Designing a minibinder against a cytochrome c biogenesis ATPase

The target is the ATPase component of an ABC superfamily cytochrome c biogenesis transporter from Enterobacterales.

Target sequence: MLSAQQISCHRQNRILFQQLNFTVLPEQILQVEGPNGAGKTTLLRMMAGLLKPDEGDILWQEQPIDKLKEDFTRHLLYLGHKPAVKSLLTPYENLLFYYRMHHKEPEGERIWQALEEVSLIGYEDIPVCQLSAGQQRRANLARLWLSEATLWILDEPFTAIDVAGVNRLTERFHQHAKQGGIILFTSHQAMSGHFGSLKLTGGYE

Starting binder sequence: QEEAEEELEEALEYLEKAKNGNLSPEEIRKAVERFFTYAYMMFNVAADDDDEEMQKLADRLYEATKEMFAILEALRQ

Here is the predicted structure of the unmutated complex.
């Protein structure tokens, strides 16, 4: 269970949100909607522990995330808007490194399946920096098929992928939620996937 | 950035403990998972904001975490 209790975010002369309350329960997928500049990315960074709210608390399993440290981050997968994969490594090497950090024994078949799900078969041995922007984004998304993290916080995960990719990602979201997972994500437009919705309205000047 | 600096300092403390044999393999694995997760979040922030200071901090955290991972791999042998 991930929750925000009375959280506020102030920029210089703007309030992006104030006294915001919400909860994402196991098996829930929550879509954060709002115009650009409404604080969607800022909210996600706060919920991931990258920014502290100006007021209020963020709780994981009813405990403040700033007190949990590794007991929070071990459950967390965060994907930002821009790809953060190691650009000199191949897609295969990025996933292998990620897998070994979480497991003692690598399972190459799982890595190949993840690459297949994001349509990177045939590119697995090409350094990420040599891939197209769309391929780099898909290399970043491949971790969703390997992650054992319960909590997913994803910034615009549906951006710039084709219809087949949208369908596969939507199916992966529902599979994760069905297994007790929790998903918080942003989208430029509301996605039609039976997702919950939290709408940010933007700030005052 | 203050949170990122604190995380890096803690990672360096964990690395020293690992080098001295003061952490079990499971403790090292958990630390690696934590700090690797944070480093990738920092890389995302650095890329999104074009933040060179965050990029430098993320690189340092990542390198410390790789060193912890190498220690873990040696223990698994």
């Amino acid at each position: 269970m991930l929750s925000a209790q009375q959280i506020s975010c102030h920029r210089q002369n703007r309030i992006l949100f104030q006294q915001l309350n919400f909860t994402v329960l196991p098996e829930q997928i929550l879509q954060v909607e709002g115009p650009n500049g409404a604080g969607k990315t800022t909210l996600l960074r706060m919920m991931a522990g990258l920014l502290k709210p100006d007021e209020g608390d963020i709780l994981w399993q009813e405990q403040p995330i700033d007190k949990l440290k590794e007991d929070f981050t071990r459950h967390l997968l965060y994907l930002g808007h821009k790809p953060a994969v190691k650009s000199l490594l191949t897609p295969y090497e990025n996933l292998l490194f990620y897998y070994r950090m979480h497991h003692k024994e690598p399972e190459g078949e799982r890595i190949w399946q993840a690459l297949e799900e994001v349509s990177l078969i045939g590119y697995e041995d090409i350094p990420v920096c040599q891939l197209s922007a769309g391929q780099q984004r898909r290399a970043n998304l491949a971790r969703l098929w390997l992650s054992e993290a319960t909590l997913w916080i994803l910034d615009e995960p549906f951006t710039a992928i084709d219809v087949a990719g949208v369908n596969r990602l939507t199916e992966r979201f529902h599979q994760h939620a069905k297994q007790g997972g929790i998903i918080l994500f942003t989208s430029h437009q509301a996605m039609s996937g039976h997702f919950g919705s939290l709408k940010l309205t933007g700030g005052y000047e | 950035q203050e949170e990122a600096e604190e995380e890096l300092e803690e990672a360096l403390e964990y690395l020293e403990k690992a080098k001295n044999g003061n952490l079990s393999p499971e403790e090292i694995r958990k630390a690696v998972e934590r700090f690797f997760t944070y480093a990738y979040m920092m890389f995302n922030v650095a890329a999104d904001d074009d933040d060179e200071e965050m990029q430098k901090l993320a690189d340092r955290l990542y390198e410390a975490t790789k060193e912890m991972f190498a220690i873990l791999e040696a223990l698994r042998q």

All structures and changes in binding described here are computed predictions, and none has been checked by measurement.

Trial 1. The mutation modeled here is Arg29→Gln, in the binder's second helix, and it appears to enhance binding over the starting design. Both side chains only graze target Met101, while elsewhere binder Asn44 gains a contact with target Leu79. The contacts at position 29 do not explain the improvement. Gln29 is carried forward.

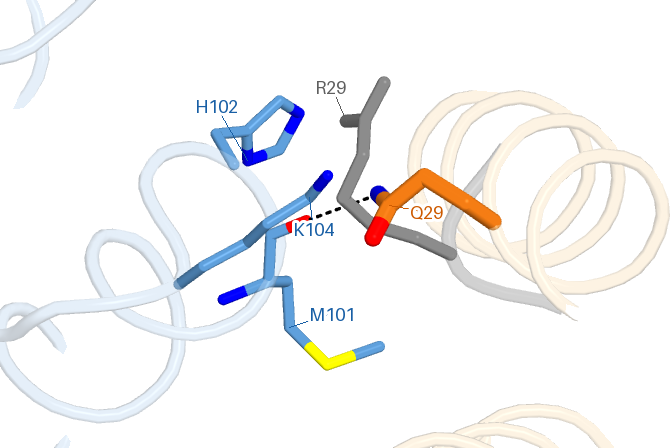
Arg29→Gln near target Met101, His102 and Lys104, with the old side chain gray, the new one orange and target residues blue. Here and below, any dashes link polar atoms that lie close in one sampled model; some don't hold up in repeat predictions, and the text doesn't count them.

Trial 2. Thr37→Asn yields a binder predicted to grip the target about as firmly as the best design so far. Threonine rests against target Thr73, whereas the asparagine amide hydrogen bonds to the backbone of target Thr73 and Leu76. Losses elsewhere may offset this: binder Ala47 gives up its backbone hydrogen bond to target Lys82, and binder Tyr62 leaves target Lys86. Thr37 stays.

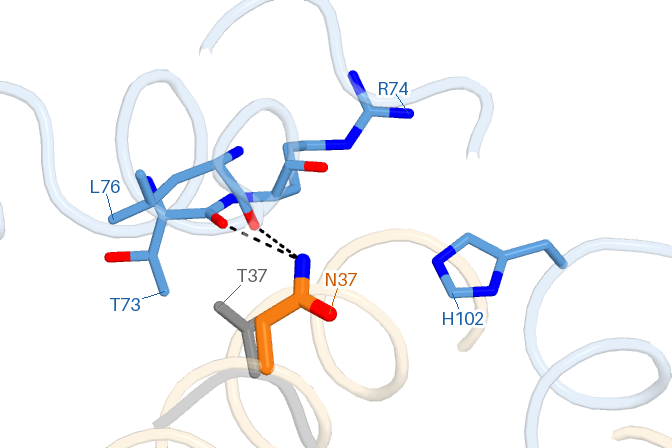
Thr37→Asn with target Thr73, Arg74, Leu76 and His102.

Trial 3. Asn44→Ile/Glu73→Asp is predicted to be unfavorable for binding. Isoleucine still touches target Tyr78, Leu79 and Ala84, but cannot reproduce asparagine's hydrogen bonds to the backbone of target Tyr78 and Gly80. In the binder's third helix, the shorter Asp73 loses the salt bridge to target Arg100. Either mutation could be responsible, and neither is kept.

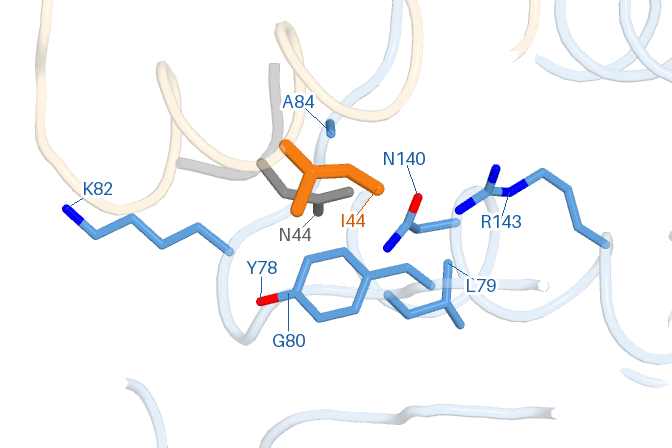
Asn44→Ile among target Tyr78, Leu79, Gly80 and Ala84.

Trial 4. Asp49→Leu makes predicted binding weaker. Aspartate, at the end of the second helix, forms a salt bridge with target Arg45, which the uncharged leucine hardly reaches. Since no other contact changes, the lost charge pair is the likely cause. Asp49 stays.

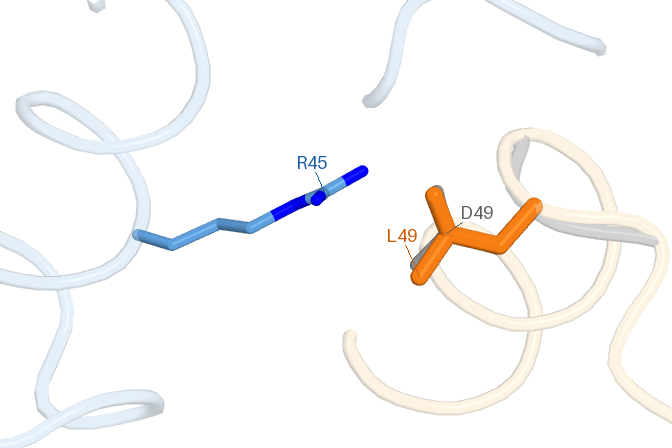
Asp49→Leu beside target Arg45.

Trial 5. Computed binding strength for the Glu33→Leu variant seems level with the best design so far. Glutamate forms a salt bridge with target Arg74, while leucine lies against target Arg74, Met101 and His102. Unlike the leucine at position 49, this one finds a surface to cover, which may repay the lost charge pair. Glu33 is retained.

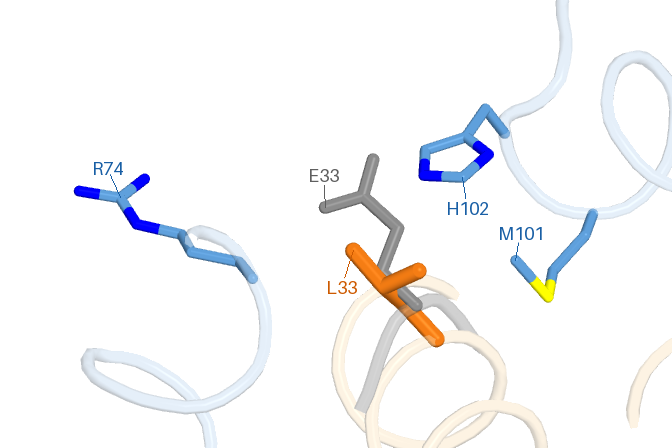
Glu33→Leu with target Arg74, Met101 and His102.

Trial 6. With Tyr40→Phe/Asn44→Met, the binder is expected to bind much as before. Phe40 keeps tyrosine's contact with target Arg143 and adds target Phe97 and Met101. Met44 covers the same residues as asparagine, without the hydrogen bonds. Elsewhere, binder Phe36 and Lys66 leave target Phe97, and binder Glu73 loses its salt bridge to target Arg100. Gains and losses may cancel, and the pair is set aside.

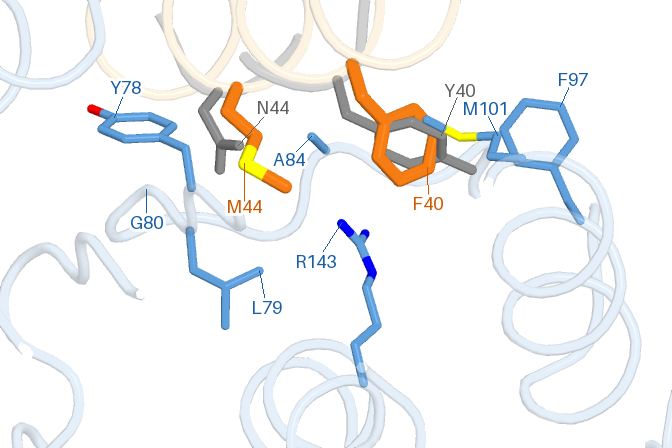
Tyr40→Phe/Asn44→Met with target Tyr78, Gly80, Phe97, Met101 and Arg143.

Trial 7. The pair modeled here is Phe36→Arg/Glu73→Thr, and it appears to impair binding. The Phe36 ring sits in a largely aromatic patch formed by target Phe97, Tyr98, Met101 and His102, of which arginine retains only Met101. Thr73 cannot form the salt bridge to target Arg100, and binder Phe69 also parts from that residue. A charge in the patch and the loss at Arg100 are both plausible costs. Neither mutation is kept.

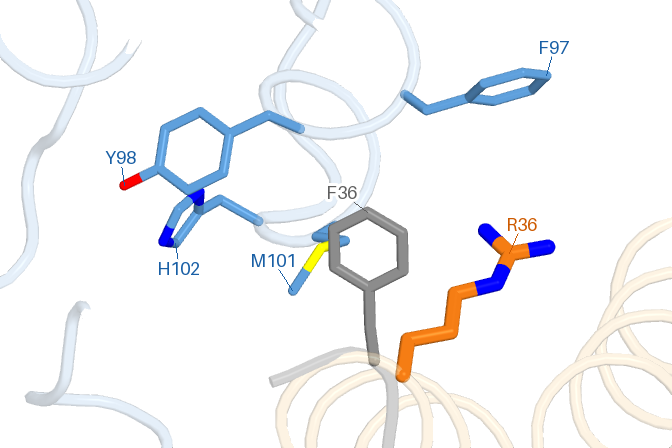
Phe36→Arg with target Phe97, Tyr98, Met101 and His102.

Trial 8. Glu3→Leu/Glu33→Asp/Arg34→Lys/Asp48→Thr yields a binder predicted to grip less firmly than the best design so far. Leu3 settles against target Leu50, and Lys34 preserves the salt bridge to target Glu70. However, the shorter Asp33 no longer pairs with target Arg74, and Thr48 loses both the salt bridge to target Arg45 and the hydrogen bonds to the backbone of target His81 and Lys82. These polar losses probably matter, though their shares cannot be separated. The set is dropped.

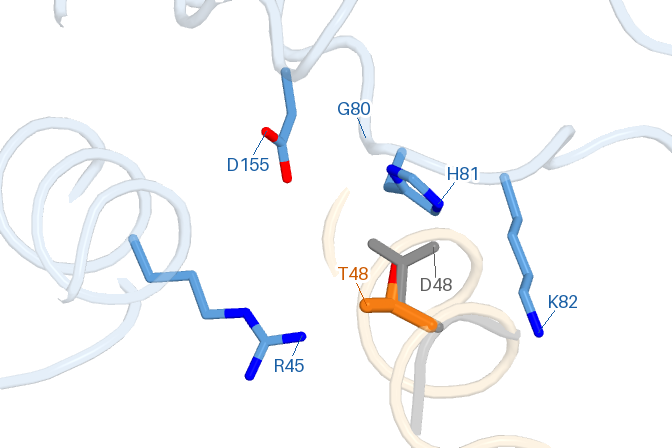
Asp48→Thr with target Arg45, His81, Lys82 and Asp155.

Trial 9. Arg34→Ala/Met41→Arg/Tyr62→Trp/Arg76→Lys is predicted to be highly unfavorable for binding. The binder cannot be placed reliably on the target, so only the old contacts offer clues. Binder Arg34 pairs with target Glu70, binder Tyr62 touches target Lys86 and Phe97, and binder Arg76 has no steady partner. Binder Met41 nestles among target Leu50, Leu76 and Tyr78. Burying a charge in that hydrophobic site is a reasonable suspect, but it is not tested alone. None of these mutations is kept.

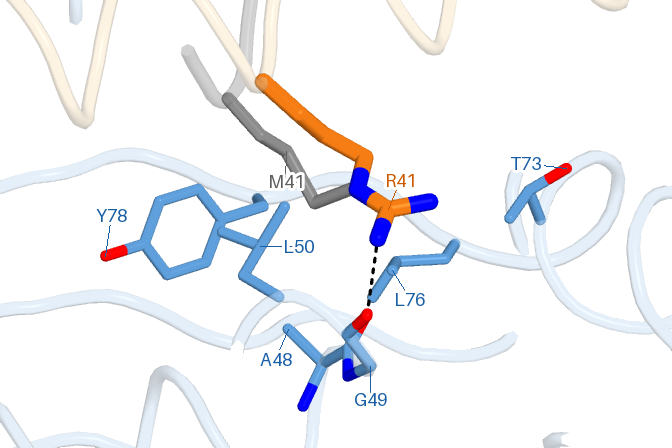
Met41→Arg with target Leu50, Thr73, Leu76 and Tyr78.

Trial 10. Phe43→Leu makes essentially no difference to predicted binding. The ring leans on target Lys86, whereas leucine only brushes target Ala84. Binder Glu3 gains a hydrogen bond to the backbone of target Lys52, and binder Asn44 loses touch with target Leu79. The ring seems dispensable, but with no gain from replacing it, Phe43 stays.

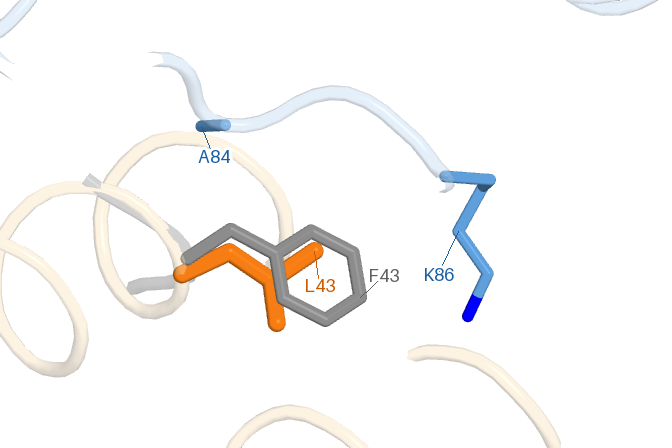
Phe43→Leu near target Ala84 and Lys86.

Trial 11. Computed binding strength for the Tyr40→Met/Asn44→Ala variant seems higher than for the best design so far. Where tyrosine rests on target Arg143, methionine lightly touches target Ala84, Val85 and Arg143. Ala44 gives up asparagine's hydrogen bonds and keeps only its contact with target Tyr78, and binder Asp48 loses its salt bridge to target Arg45. These losses do not explain a gain. Perhaps less bulk lets the helix sit more comfortably, but neither mutation can be credited alone. Both are carried forward.

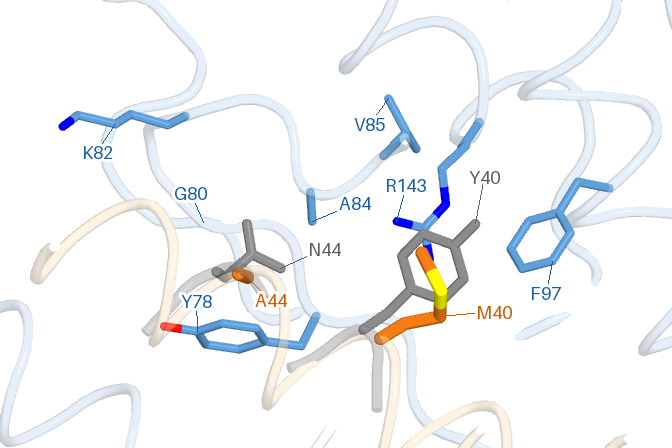
Tyr40→Met/Asn44→Ala with target Tyr78, Gly80, Ala84, Val85 and Arg143.

Trial 12. With Phe36→Ala/Phe43→Gly, the binder is expected to bind about as avidly as the best design so far. Ala36 retains only target Met101 from the aromatic patch, and position 43 loosens its contact with target Ala84. Binder Met40 now reaches target Tyr98, which may compensate. Neither ring appears essential in this background, so ring loss alone is a doubtful explanation for trial 7. The pair is not adopted.

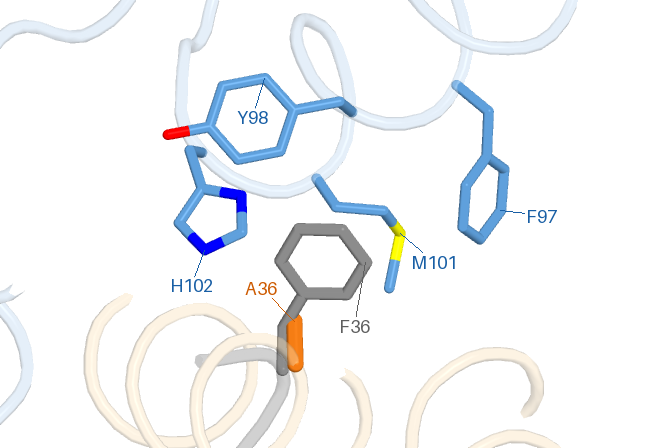
Phe36→Ala with target Phe97, Tyr98, Met101 and His102.

Trial 13. The combination modeled here is Arg34→Tyr/Phe36→Tyr/Thr37→Asn/Asp50→Gly, and it appears to leave binding largely unaffected. Tyr34 trades the salt bridge with target Glu70 for packing against target Glu70 and Thr73. Tyr36 holds the aromatic patch except for target Phe97, Asn37 hydrogen bonds to target His102, and Gly50, in a binder loop, loses the salt bridge to target Lys82. The new contacts may balance the lost charge pairs. The set is not adopted.

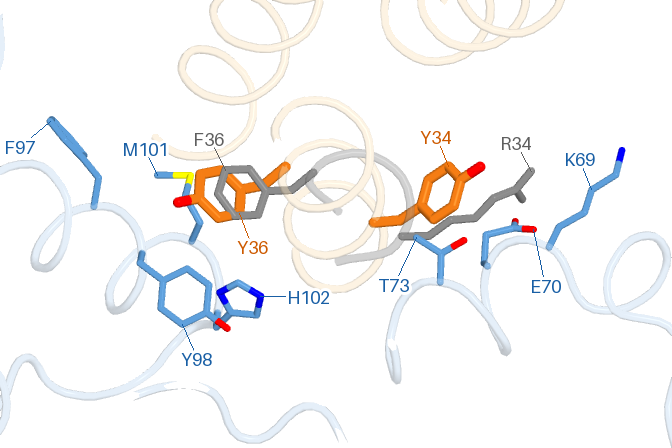
Arg34→Tyr/Phe36→Tyr with target Glu70, Thr73, Phe97, Tyr98, Met101 and His102.

Trial 14. Thr37→Leu yields a binder predicted to grip less firmly than the best design so far. Threonine now makes only glancing contact with target Thr73, Leu76 and His102, and leucine is similarly loose against target Thr73, Arg74 and His102. The contacts say little, but trial 2 shows that polar target backbone lies within reach. Leucine may shield it from water without offering a hydrogen bond. Thr37 stays.

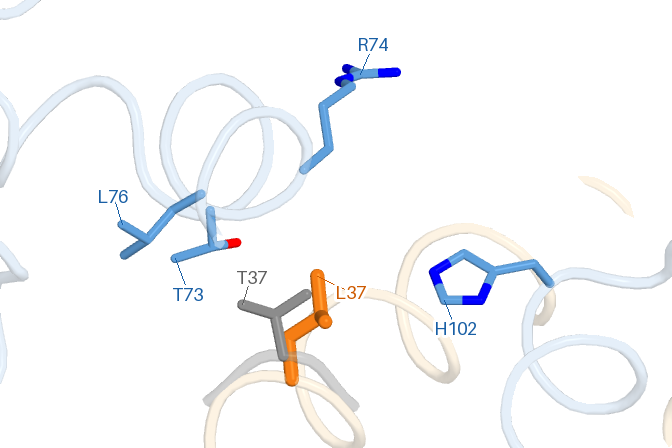
Thr37→Leu with target Thr73, Arg74, Leu76 and His102.

Trial 15. Phe69→Leu is predicted to be favorable for binding. From the third helix, phenylalanine touches target Arg100 and Met101, while leucine touches only Arg100. No new contact accounts for the gain, though a smaller hydrophobic side chain may fit more easily against this target helix. Leu69 is carried forward.

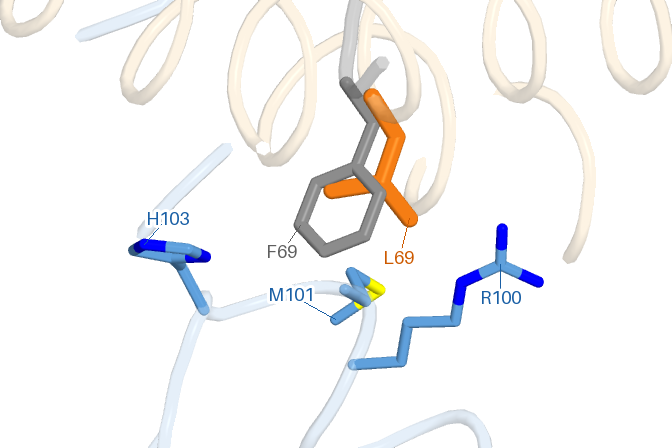
Phe69→Leu with target Arg100, Met101 and His103.

Trial 16. Glu33→Arg/Ala44→Leu/Asp48→Ser/Glu73→Phe makes predicted binding far weaker. No trustworthy bound arrangement emerges, but the old contacts suggest several causes. Arg33 puts a positive charge where glutamate pairs with target Arg74, and Leu44 adds bulk beside target Tyr78. Ser48 removes the carboxylate that hydrogen bonds to target His81 and Lys82, and Phe73 cannot form a salt bridge with target Arg100. The whole set is dropped.

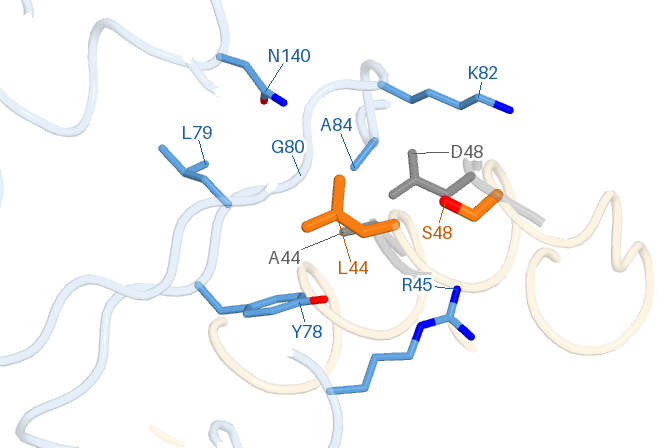
Ala44→Leu/Asp48→Ser with target Arg45, Tyr78, Gly80 and Lys82.

Trial 17. Computed binding strength for the Val45→Leu/Glu73→Pro variant seems lower than for the best design so far. Leu45 keeps valine's contact with target Arg45 and adds target Leu50. Pro73 loses the salt bridge to target Arg100, neighboring contacts with target His103 rearrange, and binder Glu10 no longer pairs with target Lys69. Proline lacks a backbone amide hydrogen and may distort the third helix, although Leu45 could also contribute. Neither is kept.

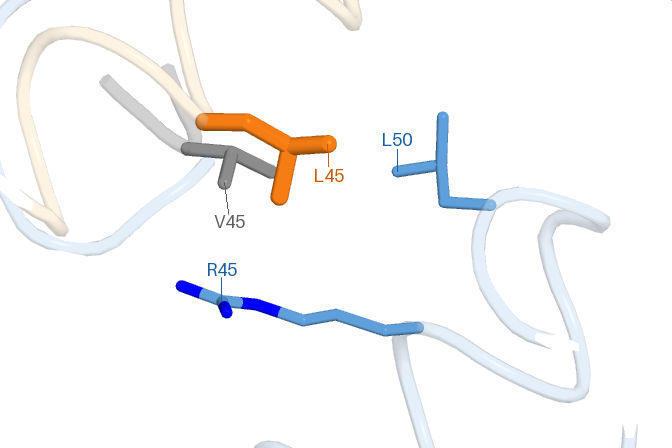
Val45→Leu with target Arg45 and Leu50.

Trial 18. With Val32→Ile/Thr37→Asn/Arg60→Glu/Met68→Ile, the prediction is that the binder may well bind more avidly than the best design so far. Where Thr37 simply lies against target Thr73 and Leu76, Asn37 hydrogen bonds to the backbone of target Thr73, Arg74 and Leu76, and to target His102. Ile32 touches target Met101 more lightly than valine does, and binder positions 60 and 68 have no steady target contact before or after. The asparagine network is a tempting explanation, but Asn37 brings no net gain in trials 2 and 13, so its companions or the changed background may matter. The whole set is carried forward.

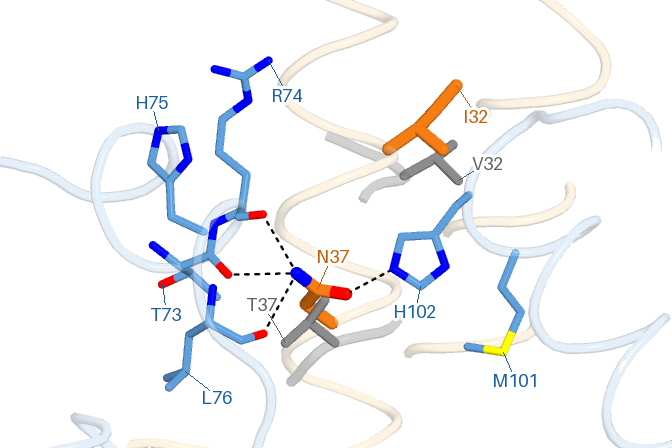
Val32→Ile/Thr37→Asn with target Thr73, Arg74, Leu76, Met101 and His102.

The best design overall comes from trial 18 and carries Arg29→Gln/Val32→Ile/Thr37→Asn/Tyr40→Met/Asn44→Ala/Arg60→Glu/Met68→Ile/Phe69→Leu. It is predicted to bind far better than the starting design, and its interface is modeled with confidence.

Final binder sequence: QEEAEEELEEALEYLEKAKNGNLSPEEIQKAIERFFNYAMMMFAVAADDDDEEMQKLADELYEATKEILAILEALRQ

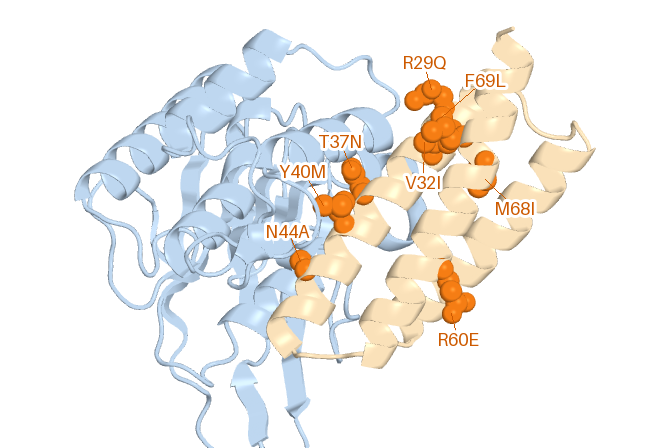
The whole final complex, with the target pale blue, the binder pale orange and side chains that differ from the start as orange spheres.

The predictions favor a binder whose second helix carries the interface, with a hydrophobic center and polar contacts on either side. At the center, binder Met41 lies among target Leu50, Leu76 and Tyr78, supported by binder Tyr38. Beside it, a flexible Met40 and a small Ala44 are favored as a pair. Binder position 37 suits a small polar side chain, either threonine or an asparagine that can bond to the target backbone.

At the end of that helix, the predictions favor acidic side chains. Binder Asp49 facing target Arg45 has the most direct support, while the case for binder Asp48 against target His81 and Lys82 rests on combined mutations. Binder Glu33 and Arg34 complement target Arg74 and Glu70, although side chains that pack there can stand in. On the third helix, the predictions prefer leucine to phenylalanine at position 69 and lean toward glutamate at 73, opposite target Arg100. Every variant replacing that glutamate fares worse, but none changes it alone, and trial 6 loses its salt bridge at no net cost. Glutamine is preferred to arginine at binder position 29 for reasons the contacts leave open, and the rings at 36 and 43 appear optional.

The predictions argue most directly against leucine at binder positions 37 and 49. With less certainty, because the mutations come in groups, they also discourage arginine at 33, 36 or 41, branched hydrophobic side chains at 44, and proline at 73.